User: My starting design is this nanobody: EVQLVESGGRLVRTGGSLRLSCAASGDTSRIFAVGWFRQAPGKEREVVAEIRWRDGFAWHADFVKGRFTISRDNAKNTVYLQMNSLKPEDTAVYYCAATTDLGGPGDYDHWGQGTQVTVSS

Its target is holo-[acyl-carrier-protein] synthase from Petrotoga mobilis: MIRGIGVDIVKVDRINEKNVQKILSQKEKEIYDTFKGQKRKKEYAAGRFAVKESLIKCFKRFIPYSQITVLNKQSGEPYLDEESVKYLFEKFGGNGTIHISIAHEREFAVATAVVIDED

Computed backbone of the complex, before any changes:
């Protein structure tokens, strides 16, 4: 059963050095720091923010951004790390799966999240 | 700069209702979201509810869901917290706060001075 669906769109230029430190988890900060260009850094962080906002819409509850880590498979497909999925279901109850997607266009990042309850 | 001023805190009886107001002034175009927080003596500050400035999407902490409702009136640059079915454990200083990093998802970086809510048995 679908618990929730969320979508969020973020202007990439909203990301700056002050807010990026609040958005990213420790693992995400490490990846962020490997990027050479400011455009790539802002795109990365905007996408992660959009995912986290989409998750808030799914659960309709406050989620601290730094507790959630979004990684990419070798294919480039984004996913939540196992610890983040565990954290969310422990905090809000139930069990199931979380599916996310991210798209970028020069000025915007958009993300979706779907939370599916099992059992 | 964004300034926030809370009002409406007072003594109420268990089961009563109260509406808090958070008036925003200054450069309010920078506001992304406004939240209500509370802090009881000897406890950590905790988030109660948040509302997004632009689209009005709101969420509430589980411990107040069904009892408290956050809302906004952007024409008055004011955010409200309607508090119903009050319990003694709701006794706290209530703060409003704003995120202002131009739609960025930052920390809450502008805070009001707080308003005391006391719920008697």
């Amino acid at each position: 059963m679908i618990r929730g669906i969320g979508v969020d769109i973020v202007k990439v230029d909203r990301i700056n050095e002050k807010n990026v430190q609040k958005i990213l988890s420790q693992k995400e900060k490490e990846i962020y720091d490997t990027f050479k260009g400011q455009k790539r850094k802002k795109e990365y962080a905007a996408g992660r923010f959009a995912v986290k906002e989409s998750l808030i819409k799914c659960f309709k509850r406050f989620i601290p951004y730094s507790q959630i880590t979004v990684l990419n498979k070798q294919s480039g497909e984004p996913y939540l790390d196992e610890e983040s999925v565990k954290y969310l279901f422990e905090k809000f109850g139930g069990n199931g799966t979380i599916h996310i997607s991210i798209a970028h266009e020069r000025e915007f990042a958009v993300a979706t999240a779907v939370v599916i309850d099992e059992d | 700069e964004v300034q926030l001023v809370e009002s409406g805190g007072r003594l109420v009886r268990t089961g009563g209702s109260l509406r808090l107001s958070c008036a925003a002034s200054g450069d309010t175009s920078r506001i992304f979201a406004v939240g209500w927080f509370r802090q009881a003596p000897g406890k950590e500050r905790e988030v109660v509810a948040e509302i997004r400035w632009r689209d009005g999407f709101a969420w509430h902490a589980d411990f107040v869901k069904g009892r408290f409702t956050i809302s906004r009136d952007n024409a008055k640059n004011t955010v409200y917290l309607q508090m119903n079915s009050l319990k003694p454990e709701d006794t706290a200083v209530y703060y409003c706060a704003a995120t202002t990093d131009l739609g960025g998802p930052g920390d809450y970086d502008h805070w009001g001075q707080g308003t005391q809510v006391t719920v008697s048995s």

How does the design sit?

Advisor: The structures and binding outcomes here are all computed, not measured. Numbering is sequential along each chain, and residues are the binder's unless marked as the target's.

In CDR1, Phe32 rests on target Phe49. In CDR2, Arg52 forms a salt bridge with target Glu53, while Phe57 and Trp59 cover a patch around target Ile56 and Phe62. In CDR3, Asp101 hydrogen-bonds to target Asn19, and Asp107 pairs with target Lys22.

User: Pro105 in CDR3 has no settled contact. Does p.Pro105Met bring stronger predicted binding?

Advisor: No, it roughly matches the start, which remains the incumbent. Methionine reaches target Phe62, but with no evident gain.

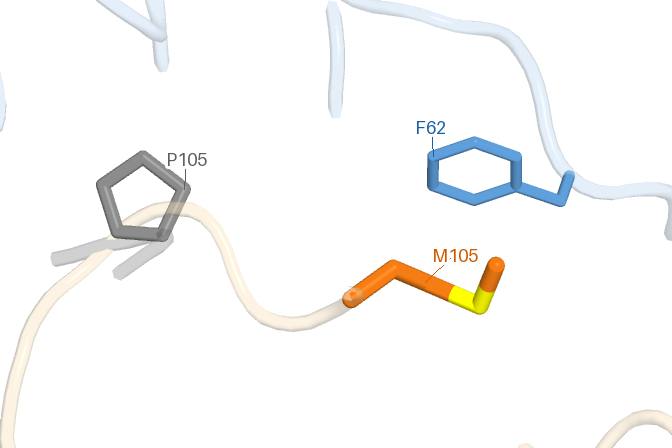
The p.Pro105Met edit near target Phe62, with the old binder laid onto the new pose, the old side chain gray, the new orange and the target blue. Here and below, any dashes link polar atoms that lie close in one sampled model; the discussion ignores those that don't recur across predictions.

User: Phe57 lies against target Ile56 and Lys57. Would I regret ordering p.Phe57Ala?

Advisor: Probably; predicted binding gets far worse, and no reliable pose emerges. A methyl group likely cannot cover the surface that the ring does.

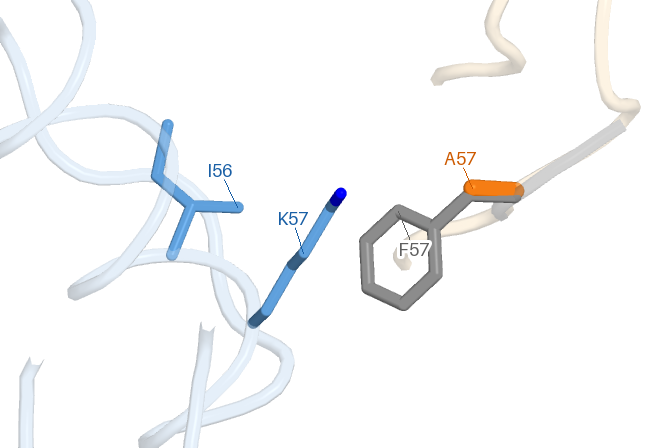
The p.Phe57Ala variant laid onto the earlier pose, beside target Ile56 and Lys57.

User: Phe32 touches target Phe49, Pro105 has no steady partner, and Asp107 pairs with target Lys22. With p.Phe32Tyr + p.Pro105Leu + p.Asp107Glu, is modelled binding tightened or loosened?

Advisor: Greatly loosened, by the look of it. The pose is uncertain, and none of the three edits can be singled out as the cause.

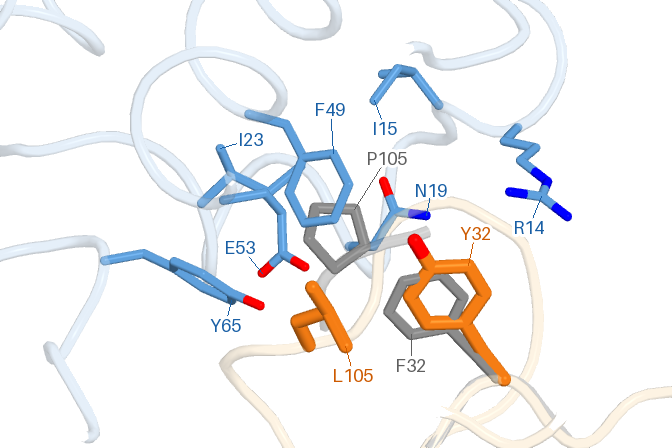
The p.Phe32Tyr and p.Pro105Leu edits on the earlier pose, with target residues including Phe49, Glu53 and Tyr65.

User: Leu102 in CDR3 grazes target Arg14. Is p.Leu102Asp expected to enhance or reduce affinity?

Advisor: It is expected to reduce it sharply, leaving no dependable pose. Despite the nearby arginine, this site may prefer a nonpolar group, since burying a carboxylate is costly.

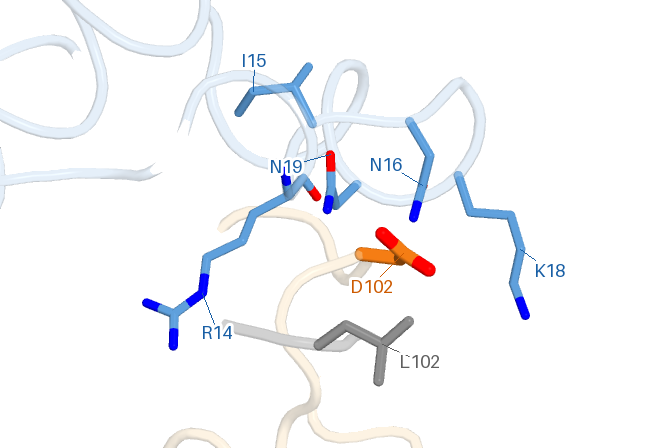
The p.Leu102Asp variant on the earlier pose, near target Arg14, Lys18 and Asn19.

User: Does p.Phe57Glu, replacing the ring on target Ile56 and Lys57, strengthen the modelled hold?

Advisor: No, it gets much weaker, and the binder's placement is unsure. Any attraction to the lysine apparently cannot replace hydrophobic packing.

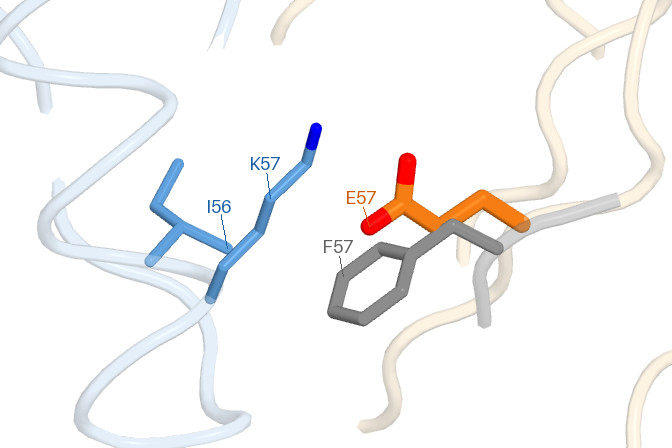
The p.Phe57Glu edit beside target Ile56 and Lys57.

User: At that same contact, does the uncharged p.Phe57Gln give stronger predicted binding than the incumbent?

Advisor: No, it weakens greatly, again without a trustworthy pose. Small, acidic and neutral polar replacements all lose, suggesting that the large nonpolar ring matters.

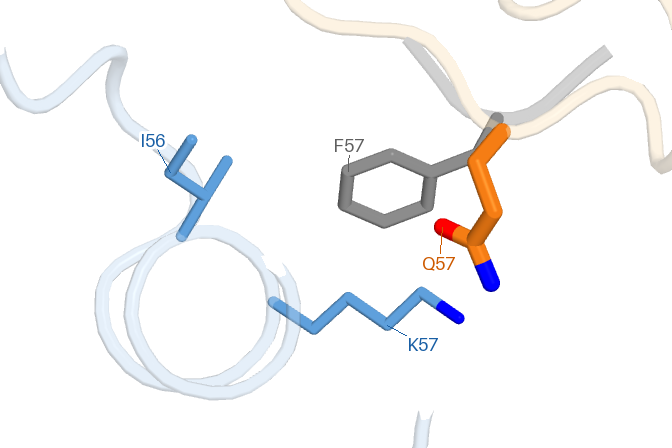
Target Ile56 and Lys57 alongside p.Phe57Gln.

User: Gly103 in CDR3 just brushes target Phe49. Is p.Gly103Ala an order I'd regret?

Advisor: Probably; predicted binding gets worse, with no clear pose. The loop may need glycine's small size or backbone freedom.

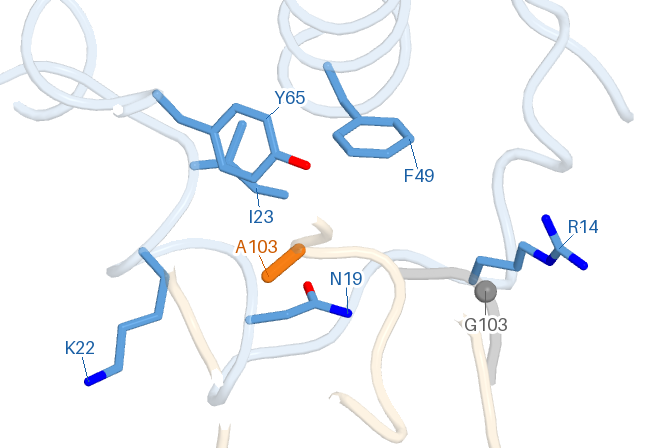
The p.Gly103Ala variant on the earlier pose, near target Ile23, Phe49 and Tyr65.

User: With p.Gly103Gln at that spot by target Phe49, is computed binding tightened or loosened?

Advisor: Much loosened, it appears, and the pose is unresolved. A longer side chain faring worse than alanine fits a shortage of room.

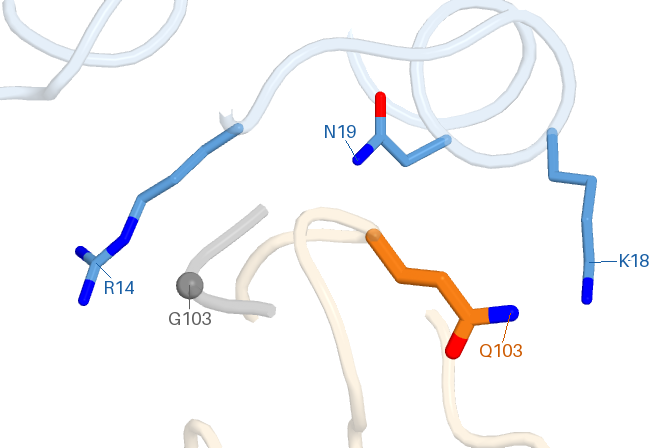
The p.Gly103Gln variant on the earlier pose, with target Arg14, Lys18 and Asn19.

User: Back at Leu102, lightly touching target Arg14, should p.Leu102Trp enhance or reduce expected affinity?

Advisor: A reduction is expected, with no secure placement. Tryptophan is hydrophobic, but perhaps too bulky or the wrong shape here.

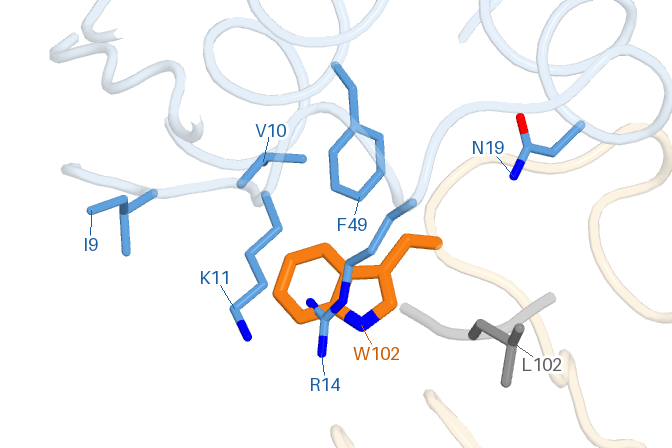
The p.Leu102Trp variant on the earlier pose, near target Val10, Arg14 and Phe49.

User: Asp101 touches and hydrogen-bonds to target Asn19. Does p.Asp101His strengthen the predicted grip?

Advisor: No, it becomes far weaker, and no convincing pose remains. Histidine probably cannot reproduce the compact carboxylate's hydrogen bonding.

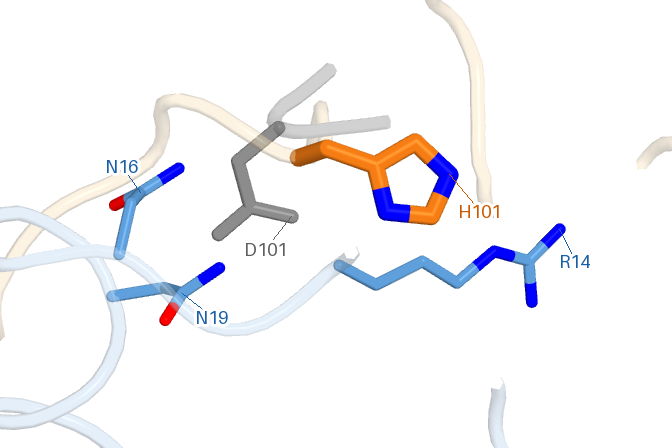
The p.Asp101His variant on the earlier pose, with target Arg14, Asn16 and Asn19.

User: Gly104 in CDR3 makes no lasting contact. Does p.Gly104Pro bring stronger predicted binding than the incumbent?

Advisor: Yes, stronger binding is predicted, and this variant becomes the incumbent. Proline nestles against target Phe62 and Tyr65. Its ring probably adds nonpolar contact while stiffening the loop.

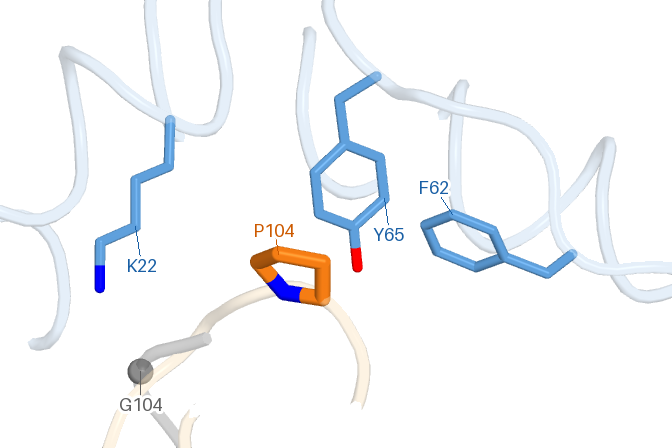
The p.Gly104Pro edit with target Lys22, Phe62 and Tyr65, the old binder laid onto the new pose.

User: Asp55 in CDR2 now pairs with target Lys57 but sits near the like-charged target Asp8. In CDR3, Thr99 has no steady contact and Pro105 touches target Phe62. Would I regret p.Asp55Ser + p.Thr99Ser + p.Pro105Met?

Advisor: No, predicted binding improves, and all three edits join the incumbent. Ser55 only skims target Lys57, Ser99 has no regular partner, and Met105 lies on target Phe62. Arg54 loses its salt bridge to target Asp8, and Pro104 leaves target Phe62. Relief of charge repulsion may help, but the credit cannot be divided.

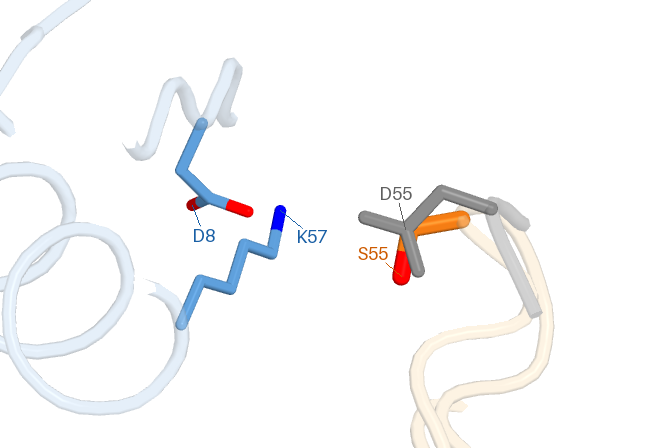
The p.Asp55Ser edit with target Asp8 and Lys57.

User: Asp101 now hydrogen-bonds to target Asn16 and Asn19. Does p.Asp101Tyr tighten or loosen modelled binding?

Advisor: It loosens it, by the look of it. Tyrosine bonds to target Lys22 instead. As with histidine, a ring seems to suit the asparagines less well than aspartate does.

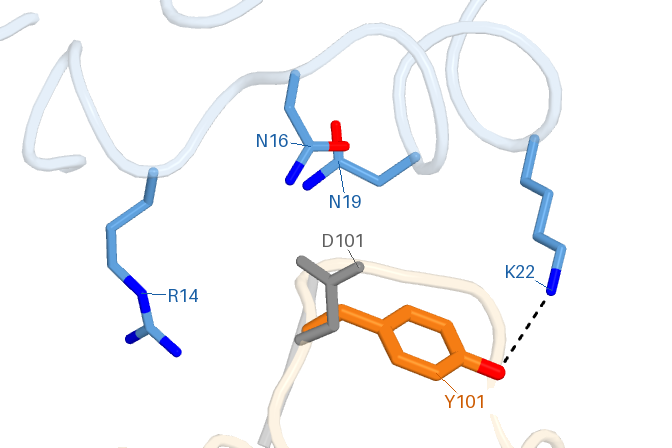
The p.Asp101Tyr edit among target Arg14, Asn16, Asn19 and Lys22.

User: Pro104 now rests against target Lys22 and Tyr65. Is p.Pro104Ile expected to raise or lower affinity?

Advisor: It is expected to lower it greatly, with the pose left in doubt. Hydrophobicity alone seems insufficient; proline's shape or backbone constraint likely matters.

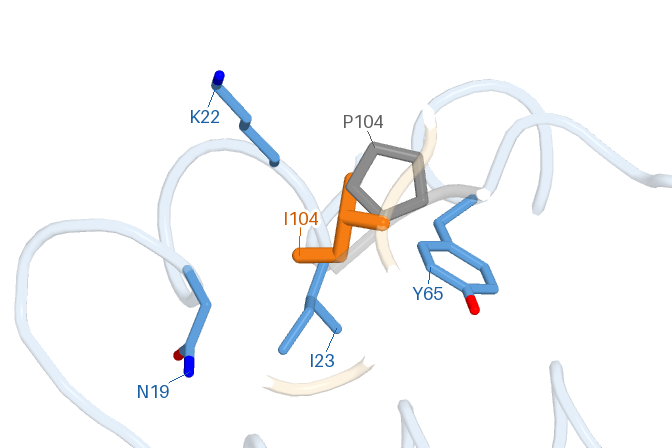
The p.Pro104Ile edit near target Asn19, Lys22, Ile23 and Tyr65.

User: Arg52 forms a salt bridge with target Glu53. Does p.Arg52Lys strengthen the computed hold?

Advisor: No, it gets far weaker. Lysine keeps the charge but makes only glancing contact with target Glu53 and Tyr65. The bridge probably needs arginine's reach and broad guanidinium group.

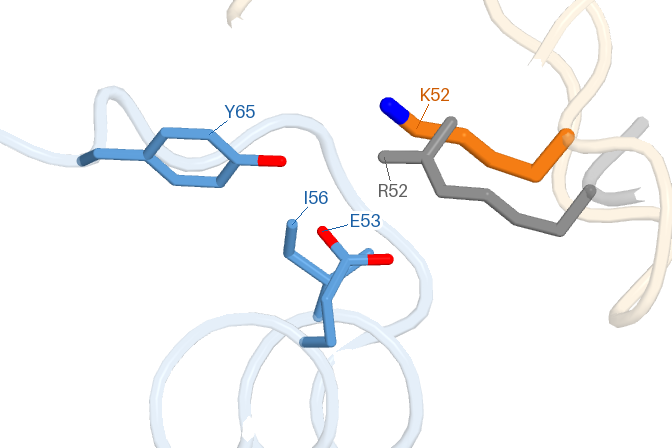
The p.Arg52Lys edit with target Glu53, Ile56 and Tyr65.

User: Does the reversion p.Pro104Gly, removing the ring from target Lys22 and Tyr65, give stronger predicted binding?

Advisor: No, it weakens sharply. Glycine has no stable contact, and backbone hydrogen bonds vanish from Arg30 and Thr100 to target Arg14 and from Gly103 to target Tyr65. This suggests that proline organizes the interface beyond its own contacts.

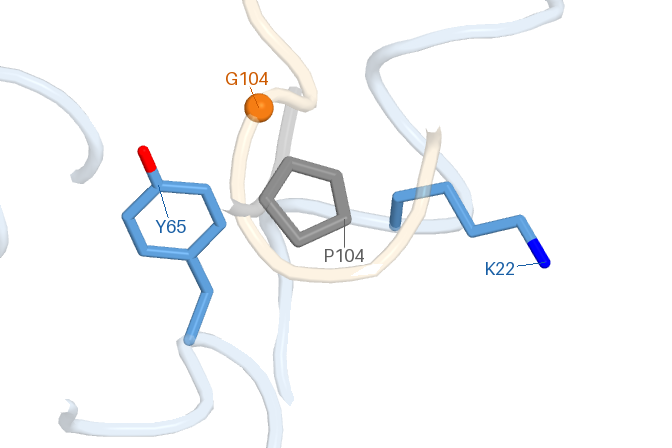
The p.Pro104Gly edit beside target Lys22 and Tyr65.

User: Met105 leans on target Phe62. Would I regret ordering p.Met105Gly?

Advisor: Probably; modelled binding gets much worse. That contact disappears, as does the bond from Asp101 to target Asn16. Since proline and methionine perform alike in the starting design, glycine may hurt by loosening the loop as well as by removing packing.

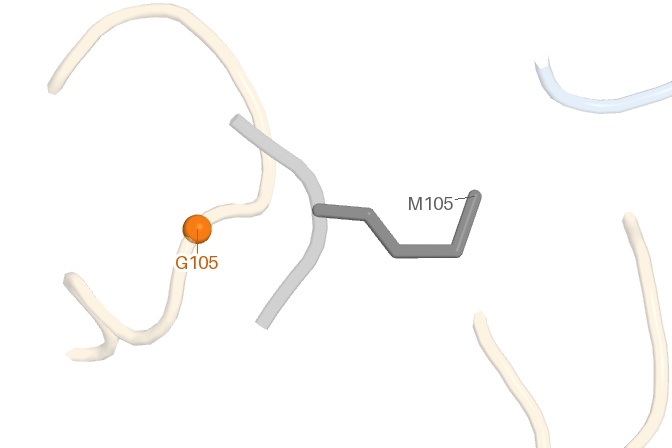
The p.Met105Gly edit, the old binder laid onto the new pose, with no target residue close enough to draw.

User: Ile31 in CDR1 has no consistent target contact. With p.Ile31Leu, is predicted binding tightened or loosened?

Advisor: Tightened, by the look of it, making this the incumbent. Leucine has no consistent contact either, and the only addition is Arg30 nearing the like-charged target Arg14. The contacts do not explain the gain.

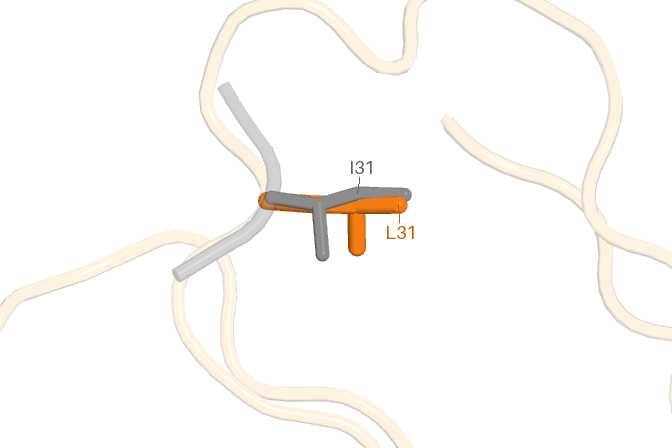
The p.Ile31Leu edit, with no target residue near enough to show.

User: Arg30 has a backbone hydrogen bond with target Arg14, despite their like charges. Leu102 sits among target Val10, Arg14, Ile23 and Phe49, and Gly103 has a backbone bond with target Tyr65. Is p.Arg30Asp + p.Leu102Tyr + p.Gly103Trp expected to enhance or reduce affinity?

Advisor: It is expected to reduce it greatly. Asp30 keeps the backbone bond. Tyr102 trades target Ile23 for target Ile15 and bonds to the backbone of target Lys11. Trp103 loses its bond and lies against target Lys18, Asn19 and Lys22. Met105 gains target Ile56, but Glu50, Arg52 and Phe57 all lose target Phe62. The added bulk may shift the binder, though no single edit can be blamed.

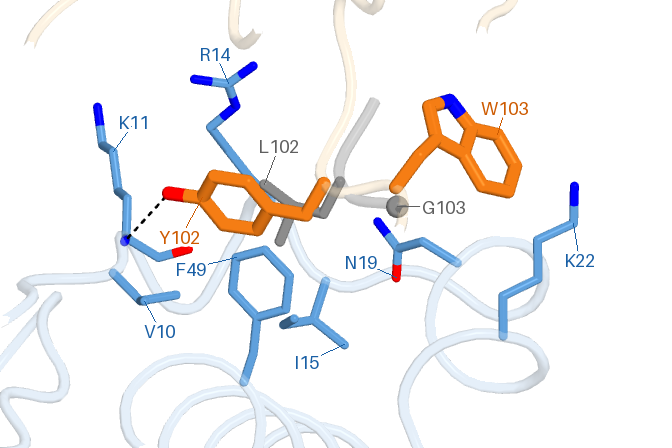
The p.Leu102Tyr and p.Gly103Trp edits among target residues including Val10, Arg14, Lys22 and Phe49.

User: Which design comes out best?

Advisor: The incumbent carrying p.Ile31Leu + p.Asp55Ser + p.Thr99Ser + p.Gly104Pro + p.Pro105Met. It is predicted to bind far better than the start, with moderate confidence in its interface. Its sequence is: EVQLVESGGRLVRTGGSLRLSCAASGDTSRLFAVGWFRQAPGKEREVVAEIRWRSGFAWHADFVKGRFTISRDNAKNTVYLQMNSLKPEDTAVYYCAASTDLGPMGDYDHWGQGTQVTVSS

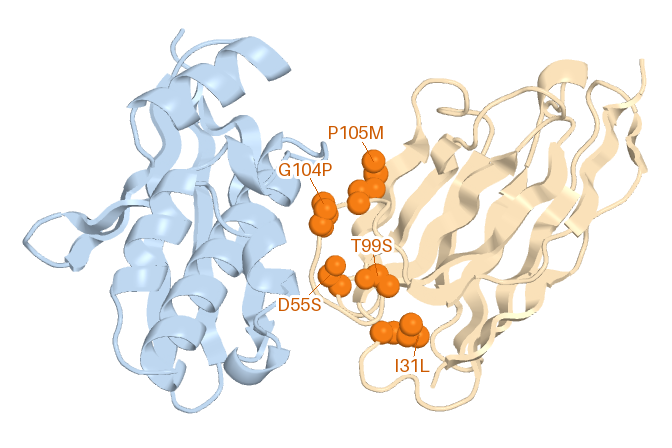
The final complex, with the target pale blue, the binder pale orange and the side chains that differ from the start as orange spheres.

User: What does this target want from a binder?

Advisor: In CDR2, the predictions favor arginine at 52 for target Glu53, and phenylalanine at 57 across target Ile56, Lys57, Lys60 and Phe62. In CDR3, they favor aspartate at 101 for target Asn16 and Asn19, a medium-sized hydrophobic leucine at 102, glycine at 103, rigid proline at 104 against target Tyr65, and a nonpolar side chain such as methionine at 105 on target Phe62. Phe32, Trp59 and Asp107 also make contacts, though none is tested alone, and leucine is preferred at 31 for unclear reasons.

They disfavor small or polar residues at 57, aromatic rings at 101, an acid or extra bulk at 102, side chains at 103, and glycine at 104 or 105. Matching charge or hydrophobicity is not enough, as lysine at 52 and isoleucine at 104 suggest; the shape apparently has to fit too.